# An antibody Fv against a bacterial cupin domain

The surface that the binder covers is a short stretch of strand, the neighbouring loops and the C-terminal end of a bacterial cupin domain-containing protein. It combines aromatic side chains, a lysine and a loop rich in acidic residues and glycine. All structures here are predictions, and each outcome is computed from them rather than measured.

Target sequence: MIPIISAHSAKGAFFKVLATTEKSQVAVMTLEPGEDSGEGDIHTGDQVIYILEGEARVVVKDEEGIARKGDVTVIPAQSPHRIYNNVGATLFFLSFYSSPEY

Starting design: VH: EVQLVQSGAEVKKPGESLKISCKGSGYIFTWHSIHWVRQAPGQRLEWMGSIKAENGNPAYNQKFKDRFVFSLDTSVSTAYLQISSLKAEDTAVYYCARAQLRVMAYWGQGTTVTVSS VL: DIQMTQSPSSVSASVGDRVTITCSASQGIKWGVNWYQQKPGKAPKLLIYHLDNLQSGVPSRFSGSGSGTDFTLTISSLQPEDFATYYCQYQKGQIATFGGGTKLEIK

Here is the predicted structure of the unmutated complex.
Amino acid sequence: MIPIISAHSAKGAFFKVLATTEKSQVAVMTLEPGEDSGEGDIHTGDQVIYILEGEARVVVKDEEGIARKGDVTVIPAQSPHRIYNNVGATLFFLSFYSSPEY
Amino acid sequence: EVQLVQSGAEVKKPGESLKISCKGSGYIFTWHSIHWVRQAPGQRLEWMGSIKAENGNPAYNQKFKDRFVFSLDTSVSTAYLQISSLKAEDTAVYYCARAQLRVMAYWGQGTTVTVSS
Amino acid sequence: DIQMTQSPSSVSASVGDRVTITCSASQGIKWGVNWYQQKPGKAPKLLIYHLDNLQSGVPSRFSGSGSGTDFTLTISSLQPEDFATYYCQYQKGQIATFGGGTKLEIK
Repeated sequence: MIPIISAHSAKGAFFKVLATTEKSQVAVMTLEPGEDSGEGDIHTGDQVIYILEGEARVVVKDEEGIARKGDVTVIPAQSPHRIYNNVGATLFFLSFYSSPEY
Repeated sequence: EVQLVQSGAEVKKPGESLKISCKGSGYIFTWHSIHWVRQAPGQRLEWMGSIKAENGNPAYNQKFKDRFVFSLDTSVSTAYLQISSLKAEDTAVYYCARAQLRVMAYWGQGTTVTVSS
Repeated sequence: DIQMTQSPSSVSASVGDRVTITCSASQGIKWGVNWYQQKPGKAPKLLIYHLDNLQSGVPSRFSGSGSGTDFTLTISSLQPEDFATYYCQYQKGQIATFGGGTKLEIK
């Protein structure tokens, strides 16, 4: 059976793992204005982020950028990072981990 | 592998002081908060507070804002809990825990403190 | 301050039983609760985080659910290693609160 999972049904959860396989993990995160992804975001594998709603300030090591709805960013393995919502709207994004972290 | 290793058991008398250590390894110490949790014999877990290793900013549960001090030595990746003017009611196991995704995912083995005359 | 009330305070059950443990918050909470298992003489172990995320290495017989003020940990088929004390916990910002615990004993 092929699992088909609604990412939008998990909107509102700070962090929700949607699916995990041996090599892949998909999760979503919801951040309200002024919130951030939290401490200690360093992963052994790559993390791909896709912005579903809102605007993210993405900080990776000592660089940063802004990602908006429809944007993709890739955070390479072993890269310290943190995601911030610094605007007045809800931020909702999907993370794909190449290999499972959580 | 993330590990938190705490200092050994303590037997103390009322009025004395002690300092419990919690040494972290297998992660970047300054990127995580350390939480302190107390458990008296037969009792529930009690959250005492936390300290941000990034900047040393503590937050205390109101119940523990007196006589309990959190501190850090980042050069050795170690968090400390200092208890002064010990009372018999301070008899408990004291745990440190490291946060991940705003949850206490990794725990030290605990430090047993016995305060008796 | 948010208070977390667990029930029951203890429960007796047999291997193979389905067990549910509840946790009620004094106010509505947004992200759900975390669940921990603690065996005598050992540190707590994270089982479920942010309502229903299963921690890595935790058997799938454990699940979490709930919303608003009422949350449930379910063990679908008890195993001998599941007899322990279970705690719910909520964190908002830097403040955390544990429930009173539920002791799960062999019947």

Binder residues carry the prefix H: for the heavy chain or L: for the light chain, and target residues have none. Numbering is sequential along each chain and follows no antibody scheme. Each round mutates the working design, the best so far, and is compared with it.

## The heavy-chain loops

Round 1 combines H:E54V and H:R102N, which are expected to leave binding about the same. H:E54 only grazes R82, and valine has no steady partner. In CDR-H3, asparagine stays against F14 but gives up the arginine's salt bridge and backbone hydrogen bond to D36, suggesting that these add little. Neither mutation is kept.

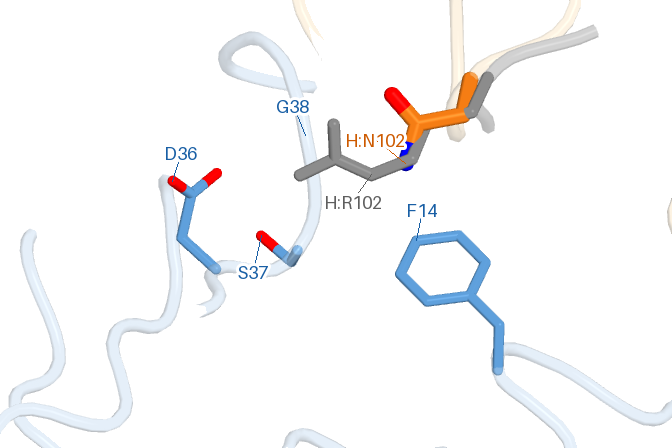
H:R102N beside F14 and D36, with the old side chain in gray, the new one in orange and target residues in blue. In every panel, a dashed line is a polar contact in that particular model; the text counts only contacts that most of the models share.

In round 2, H:L101V with L:Y49H is expected to hurt. The CDR-H3 leucine lies among F14, F15 and Y102, and the framework tyrosine also rests against F15. Smaller side chains may cover this aromatic patch less well, but the mutant cannot be placed reliably, so its contacts are unknown. The starting design stays.

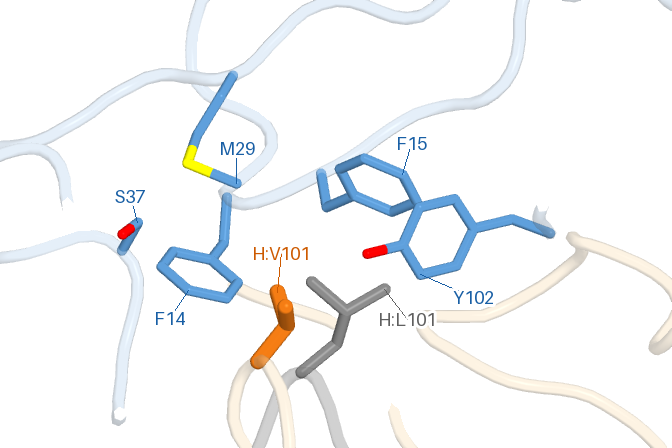
H:L101V with F14, F15, M29 and Y102.

Round 3 pairs H:E54Y with H:L101S, giving what is expected to be a much weaker binder. Again no dependable complex emerges. Since H:E54 is peripheral, the likelier cause is the small, polar serine, a poor substitute for leucine among aromatic rings. The pair is dropped.

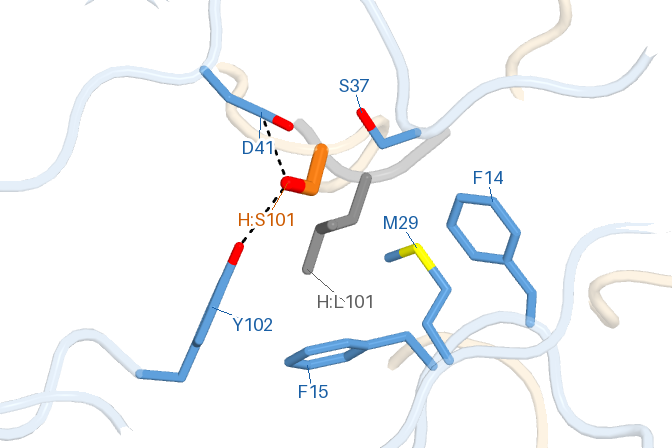
H:L101S with F14, F15, M29 and Y102.

H:I28L and H:A99S, in round 4, are expected to make little difference. The CDR-H1 leucine keeps the contact with I42 and also reaches P80, while serine, like alanine, only brushes E39. These modest changes at the rim are not retained.

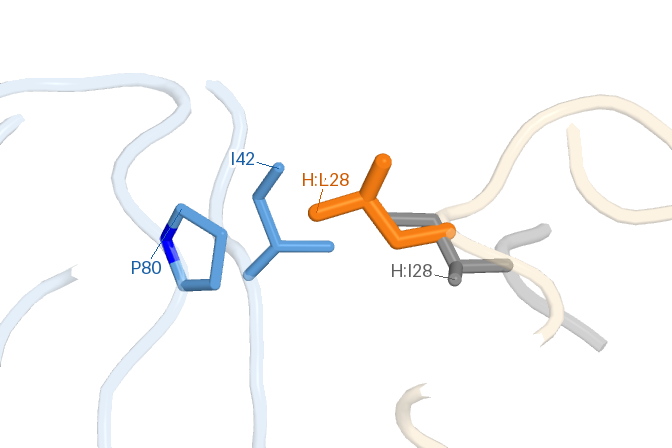
H:I28L next to I42 and P80.

## CDR-H1 and CDR-L1

Round 5 introduces H:W31F and L:W31D, and together they are expected to help. H:F31 still lies against G40 and P80, but loses the H81 contact and the main-chain hydrogen bond to G40. L:D31 keeps F14 and leaves E35. The contacts do not explain the gain, though they suggest that neither site needs so large a ring. Both mutations enter the working design.

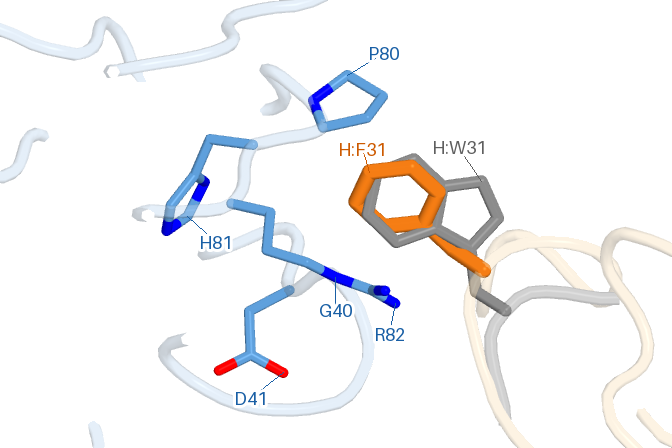
H:W31F with G40, P80 and H81.

Round 6 makes the reversion H:F31W along with H:Q100E, and no real change in binding is expected. Tryptophan regains its G40 bond and H81 contact and adds a hydrogen bond involving R82. Glutamate keeps the glutamine's bond to Y102 but brings a negative charge close to D41, while L:K30 gains a salt bridge to E32. The effects may cancel, or all may be small. The working design is unchanged.

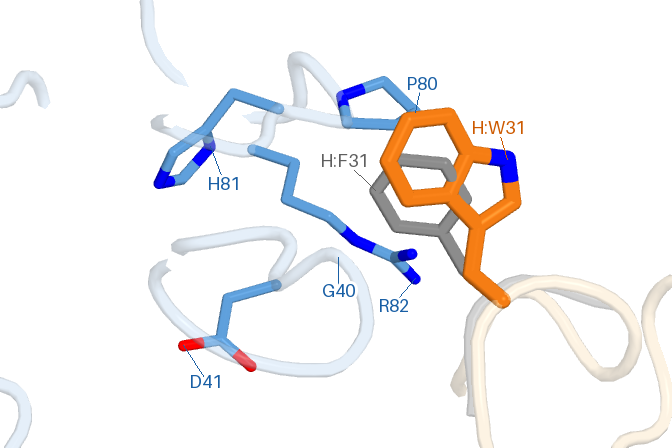
H:F31W with G40, P80, H81 and R82.

## CDR-L2 and the F15–V17 strand

With H:I28S, L:D52T and L:N53D, round 7 is expected to hurt badly. In the working design, H:I28 touches I42, L:D52 forms a salt bridge with K16, and L:N53 hydrogen-bonds to the backbone of F15 and V17. Threonine lacks the charge, and aspartate lacks the amide's hydrogen-bond donor. Either loss could matter, but the mutant's position is too uncertain to tell, and it is discarded.

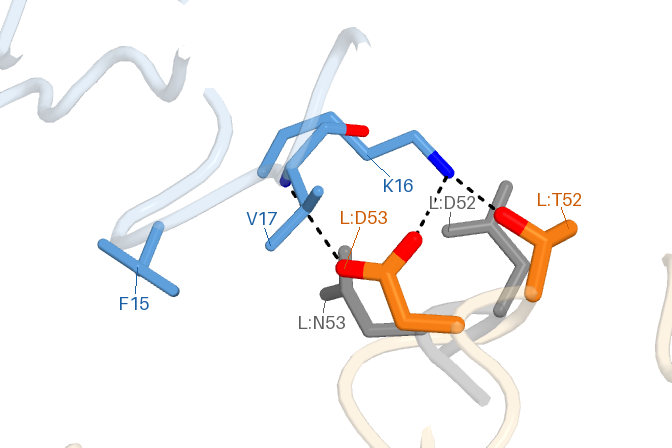
L:N53D and L:D52T along F15, K16 and V17.

Round 8 tests H:Q100F, L:H50V and L:N53W, for which much weaker binding is expected. The mutations replace a hydrogen-bond partner of D41 and Y102, a ring against F14 and the amide that binds the strand. Hydrophobic replacements may leave target polar groups unpaired, although no trustworthy pose is available to show this. None is carried forward.

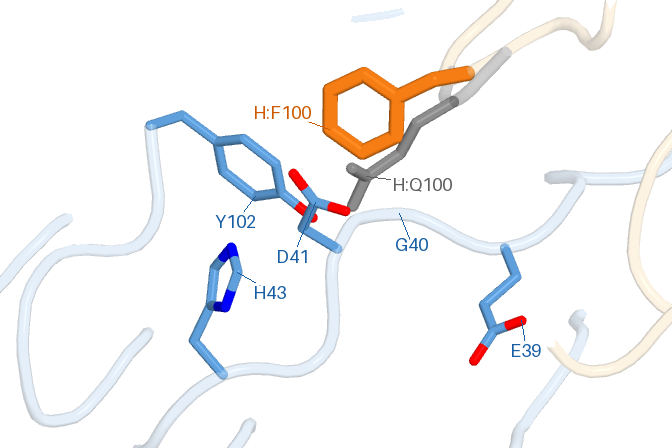
H:Q100F near D41, H43 and Y102.

The round 9 variant carries L:D31P, L:Y49R and L:D52A and is expected to be a far weaker binder. Proline scarcely reaches F14, arginine leaves F15 for Y102, and alanine cannot pair with K16. H:L101 also loses F14. New contacts from L:H50 to F15 and L:N53 to V17 apparently cannot offset these losses, and the variant is set aside.

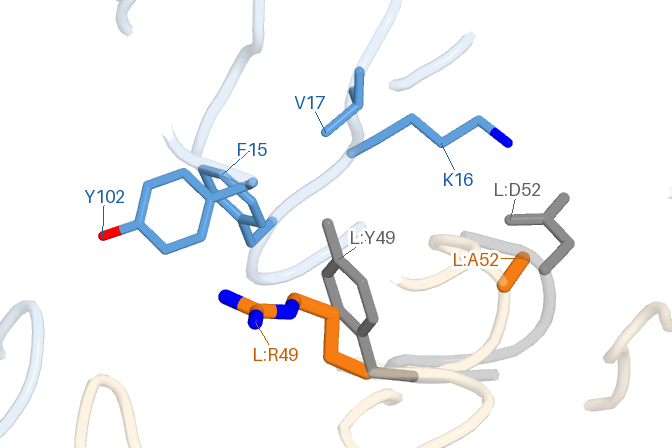
L:Y49R and L:D52A with F15, K16 and Y102.

## The acidic loop and its surroundings

Round 10 brings together H:H32Y, H:R102Q and L:G93Y, a set that is expected to help. In CDR-L3, where glycine made no steady contact, tyrosine lies against D36 and hydrogen-bonds to its backbone. H:Q102 keeps F14 but drops the arginine's salt bridge, by now with E35, and L:K92 pairs with E35 instead. H:Y32 loses the histidine's bond to G40. Elsewhere, H:F31 takes over I42 from H:I28, L:K30 bonds to the T30 backbone, and H:E54 loses a salt bridge with R82. The CDR-L3 contact is a plausible source of the gain, but it is not isolated. All three mutations are kept.

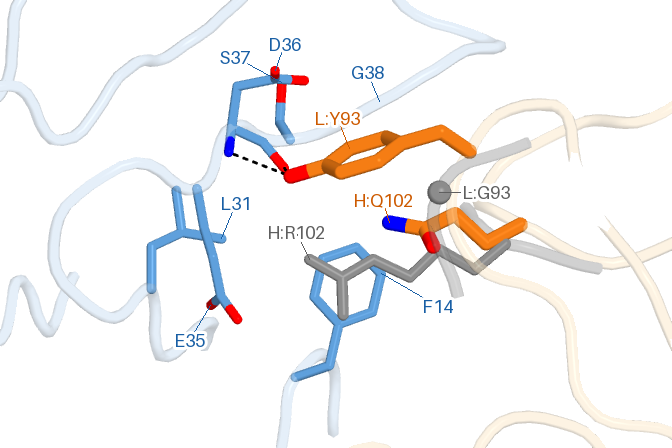
H:R102Q and L:G93Y with F14, E35 and D36.

In round 11, H:Y32F, H:K52E and L:Y93W are expected to give a weaker binder. H:F32 settles against G40, but H:E52 puts a like charge near E39, and L:W93 loses the D36 hydrogen bond and most of that contact. H:Q100 gains a bond to Y102, while H:L101 loses F14 and L:K30 loses its T30 bond and E32 packing. Charge repulsion and a poorer fit at D36 may both contribute. The round 10 design stands.

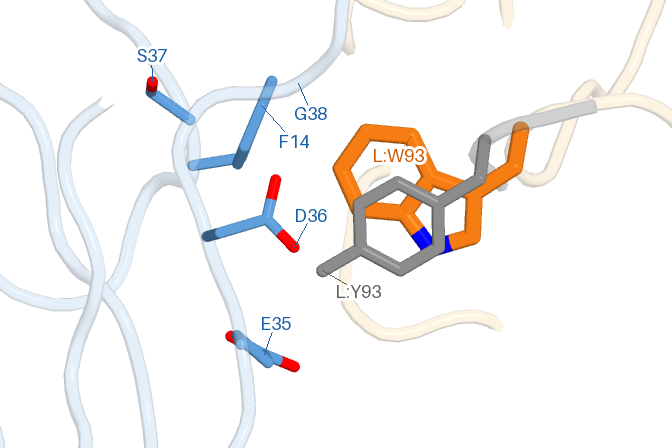
L:Y93W beside E35, D36 and G38.

Round 12, H:S33G with H:L101I, is expected to hurt. Glycine bonds to E39 through backbone, but the serine hydroxyl is gone. Isoleucine keeps F15 and Y102 and misses F14, perhaps because it branches closer to the main chain than leucine does. H:Y32 gains bonds to the G40 and I42 backbone, whereas H:F31 loses I42 and L:K30 again loosens from T30 and E32. Both mutations are rejected.

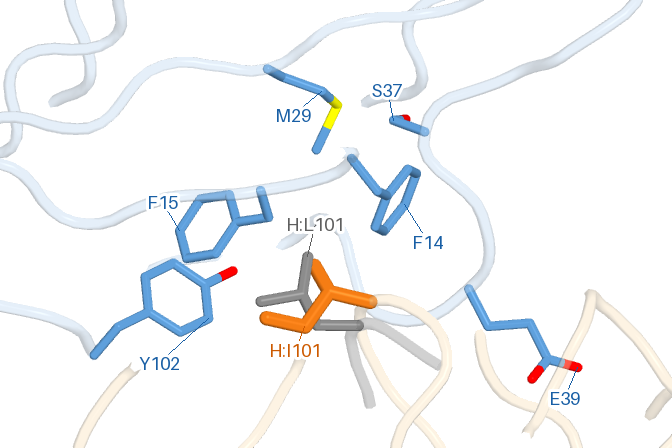
H:L101I among F14, F15 and Y102.

L:K30R and L:L51A follow in round 13, and the result is expected to be a stronger binder. Arginine keeps the lysine's T30 backbone bond and E35 salt bridge, and adds a bond to the G12 backbone and a salt bridge to E32. Its broad guanidinium group is well suited to engaging several acceptors at once. Next door, L:D31 now touches A13 and bonds to the backbone of F14 and F15. Position L:51 has no steady target contact in either form, although alanine could act through loop shape. The pair joins the working design.

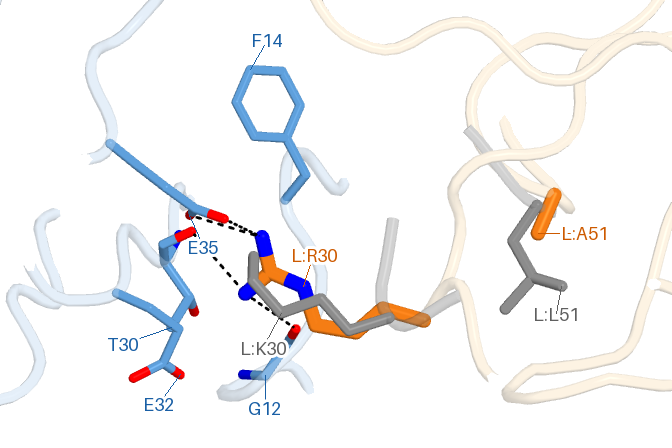
L:K30R and L:L51A with G12, T30, E32 and E35.

## Around F14 and F15

Round 14 combines L:D31I with L:N53W and is expected to hurt severely. Isoleucine still touches F14 and tryptophan V17, but their predecessors' hydrogen bonds to the F14, F15 and V17 backbone disappear. So do the L:R30 salt bridge to E32 and the packing of L:Y49 on F15 and L:D52 on K16. Hydrophobic contact seems a poor exchange for bonds to this exposed main chain, and the pair is not kept.

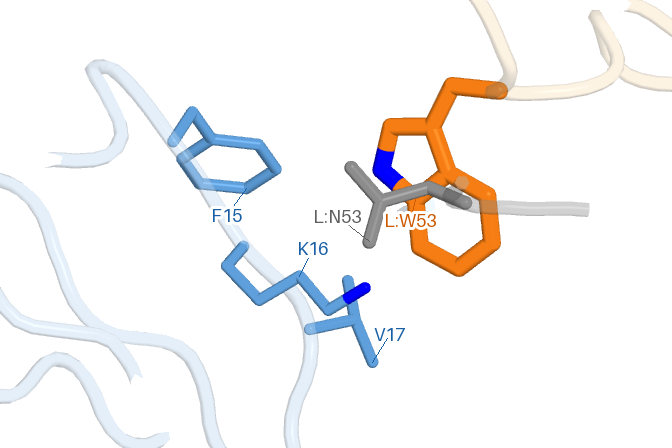
L:N53W against F15, K16 and V17.

For round 15, H:Y32M, L:Y49R and L:K92A are expected to weaken binding. Methionine preserves the G40 contact, and arginine this time keeps both F15 and Y102, but alanine removes the salt bridge to E35. H:L101 extends to M29 and S37, while H:F31 loses I42 and H:S33 its backbone bond to E39. The missing salt bridge is the most direct explanation, though not a proven one. The working design stays.

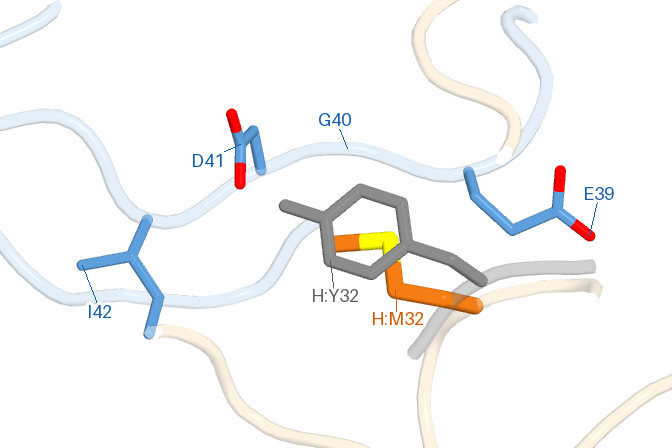
H:Y32M near E39, G40 and I42.

Round 16 tries H:I28F and L:N53Q, which are expected to hurt. Phenylalanine sits more firmly against I42, and glutamine keeps the F15 and V17 backbone bonds while leaning toward K16. However, L:R30 loses its E32 salt bridge, and L:D31 loses its F14 packing and F15 bond. The longer amide may displace the light chain slightly. Neither change is adopted.

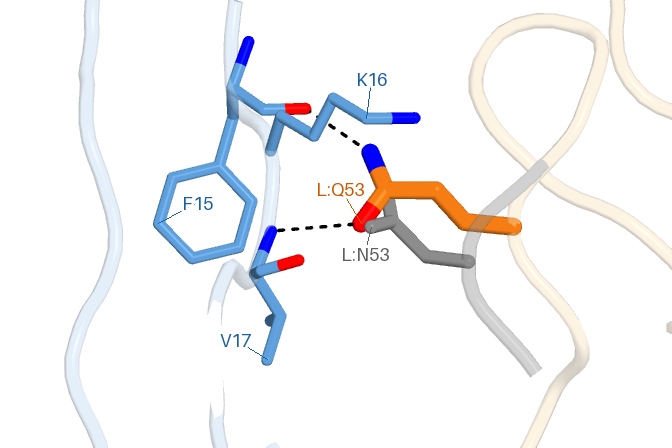
L:N53Q along F15, K16 and V17.

In round 17, H:L101F with L:D52Y is expected to produce a much weaker binder. Phenylalanine keeps the aromatic contacts and adds M29, but the main-chain bond to E39 is lost. Tyrosine only skims A13 and K16, with no salt bridge. L:R30 and L:D31 suffer the same losses as in round 16. Added bulk and the missing charge could each be responsible, and the variant is dropped.

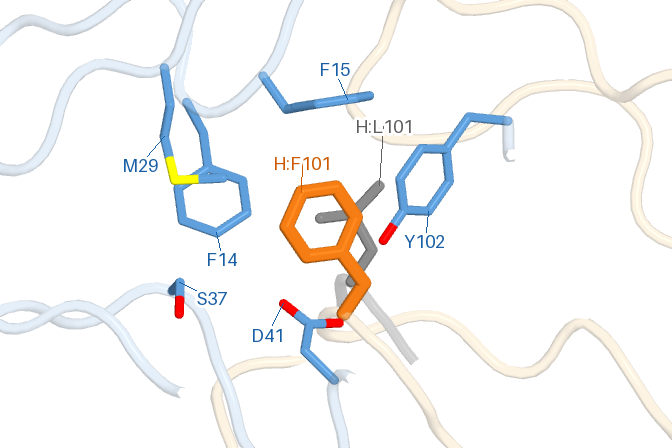
H:L101F with F14, F15, M29 and Y102.

## The whole interface

The best design is that of round 13, carrying H:W31F, H:H32Y, H:R102Q, L:K30R, L:W31D, L:L51A and L:G93Y. Its interface is predicted with confidence, and it is expected to be a far stronger binder than the starting design.

Final design: VH: EVQLVQSGAEVKKPGESLKISCKGSGYIFTFYSIHWVRQAPGQRLEWMGSIKAENGNPAYNQKFKDRFVFSLDTSVSTAYLQISSLKAEDTAVYYCARAQLQVMAYWGQGTTVTVSS VL: DIQMTQSPSSVSASVGDRVTITCSASQGIRDGVNWYQQKPGKAPKLLIYHADNLQSGVPSRFSGSGSGTDFTLTISSLQPEDFATYYCQYQKYQIATFGGGTKLEIK

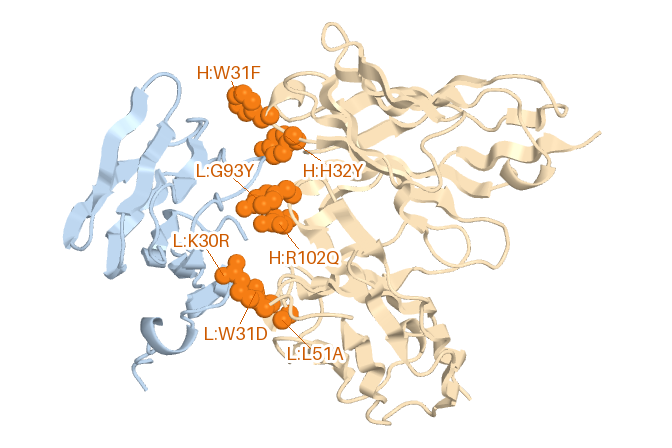
The final complex, with the target in pale blue, the binder in pale orange and side chains that differ from the start as orange spheres.

Every round changes several residues, so preferences at single positions are inferences. At the aromatic patch of F14, F15 and Y102, the predictions favor leucine at H:101, flanked by the rings of L:Y49 and L:H50. Along the F14–V17 backbone they favor short polar side chains, L:D31 and L:N53, with L:D52 paired to K16. At the acidic loop they favor L:R30 and L:K92 opposite E32 and E35, L:Y93 against D36 and H:S33 bonded to E39. The rim near I42 and P80 appears to accept either phenylalanine or tryptophan at H:31, and H:102 can lie against F14 without a charge.

The predictions disfavor designs that change the size or branching of H:L101, remove the charge from L:D52, lengthen or replace the amide of L:N53, or add an acid at H:52 facing E39. Above all, they favor keeping the hydrogen bonds to the target's exposed backbone over trading them for hydrophobic bulk.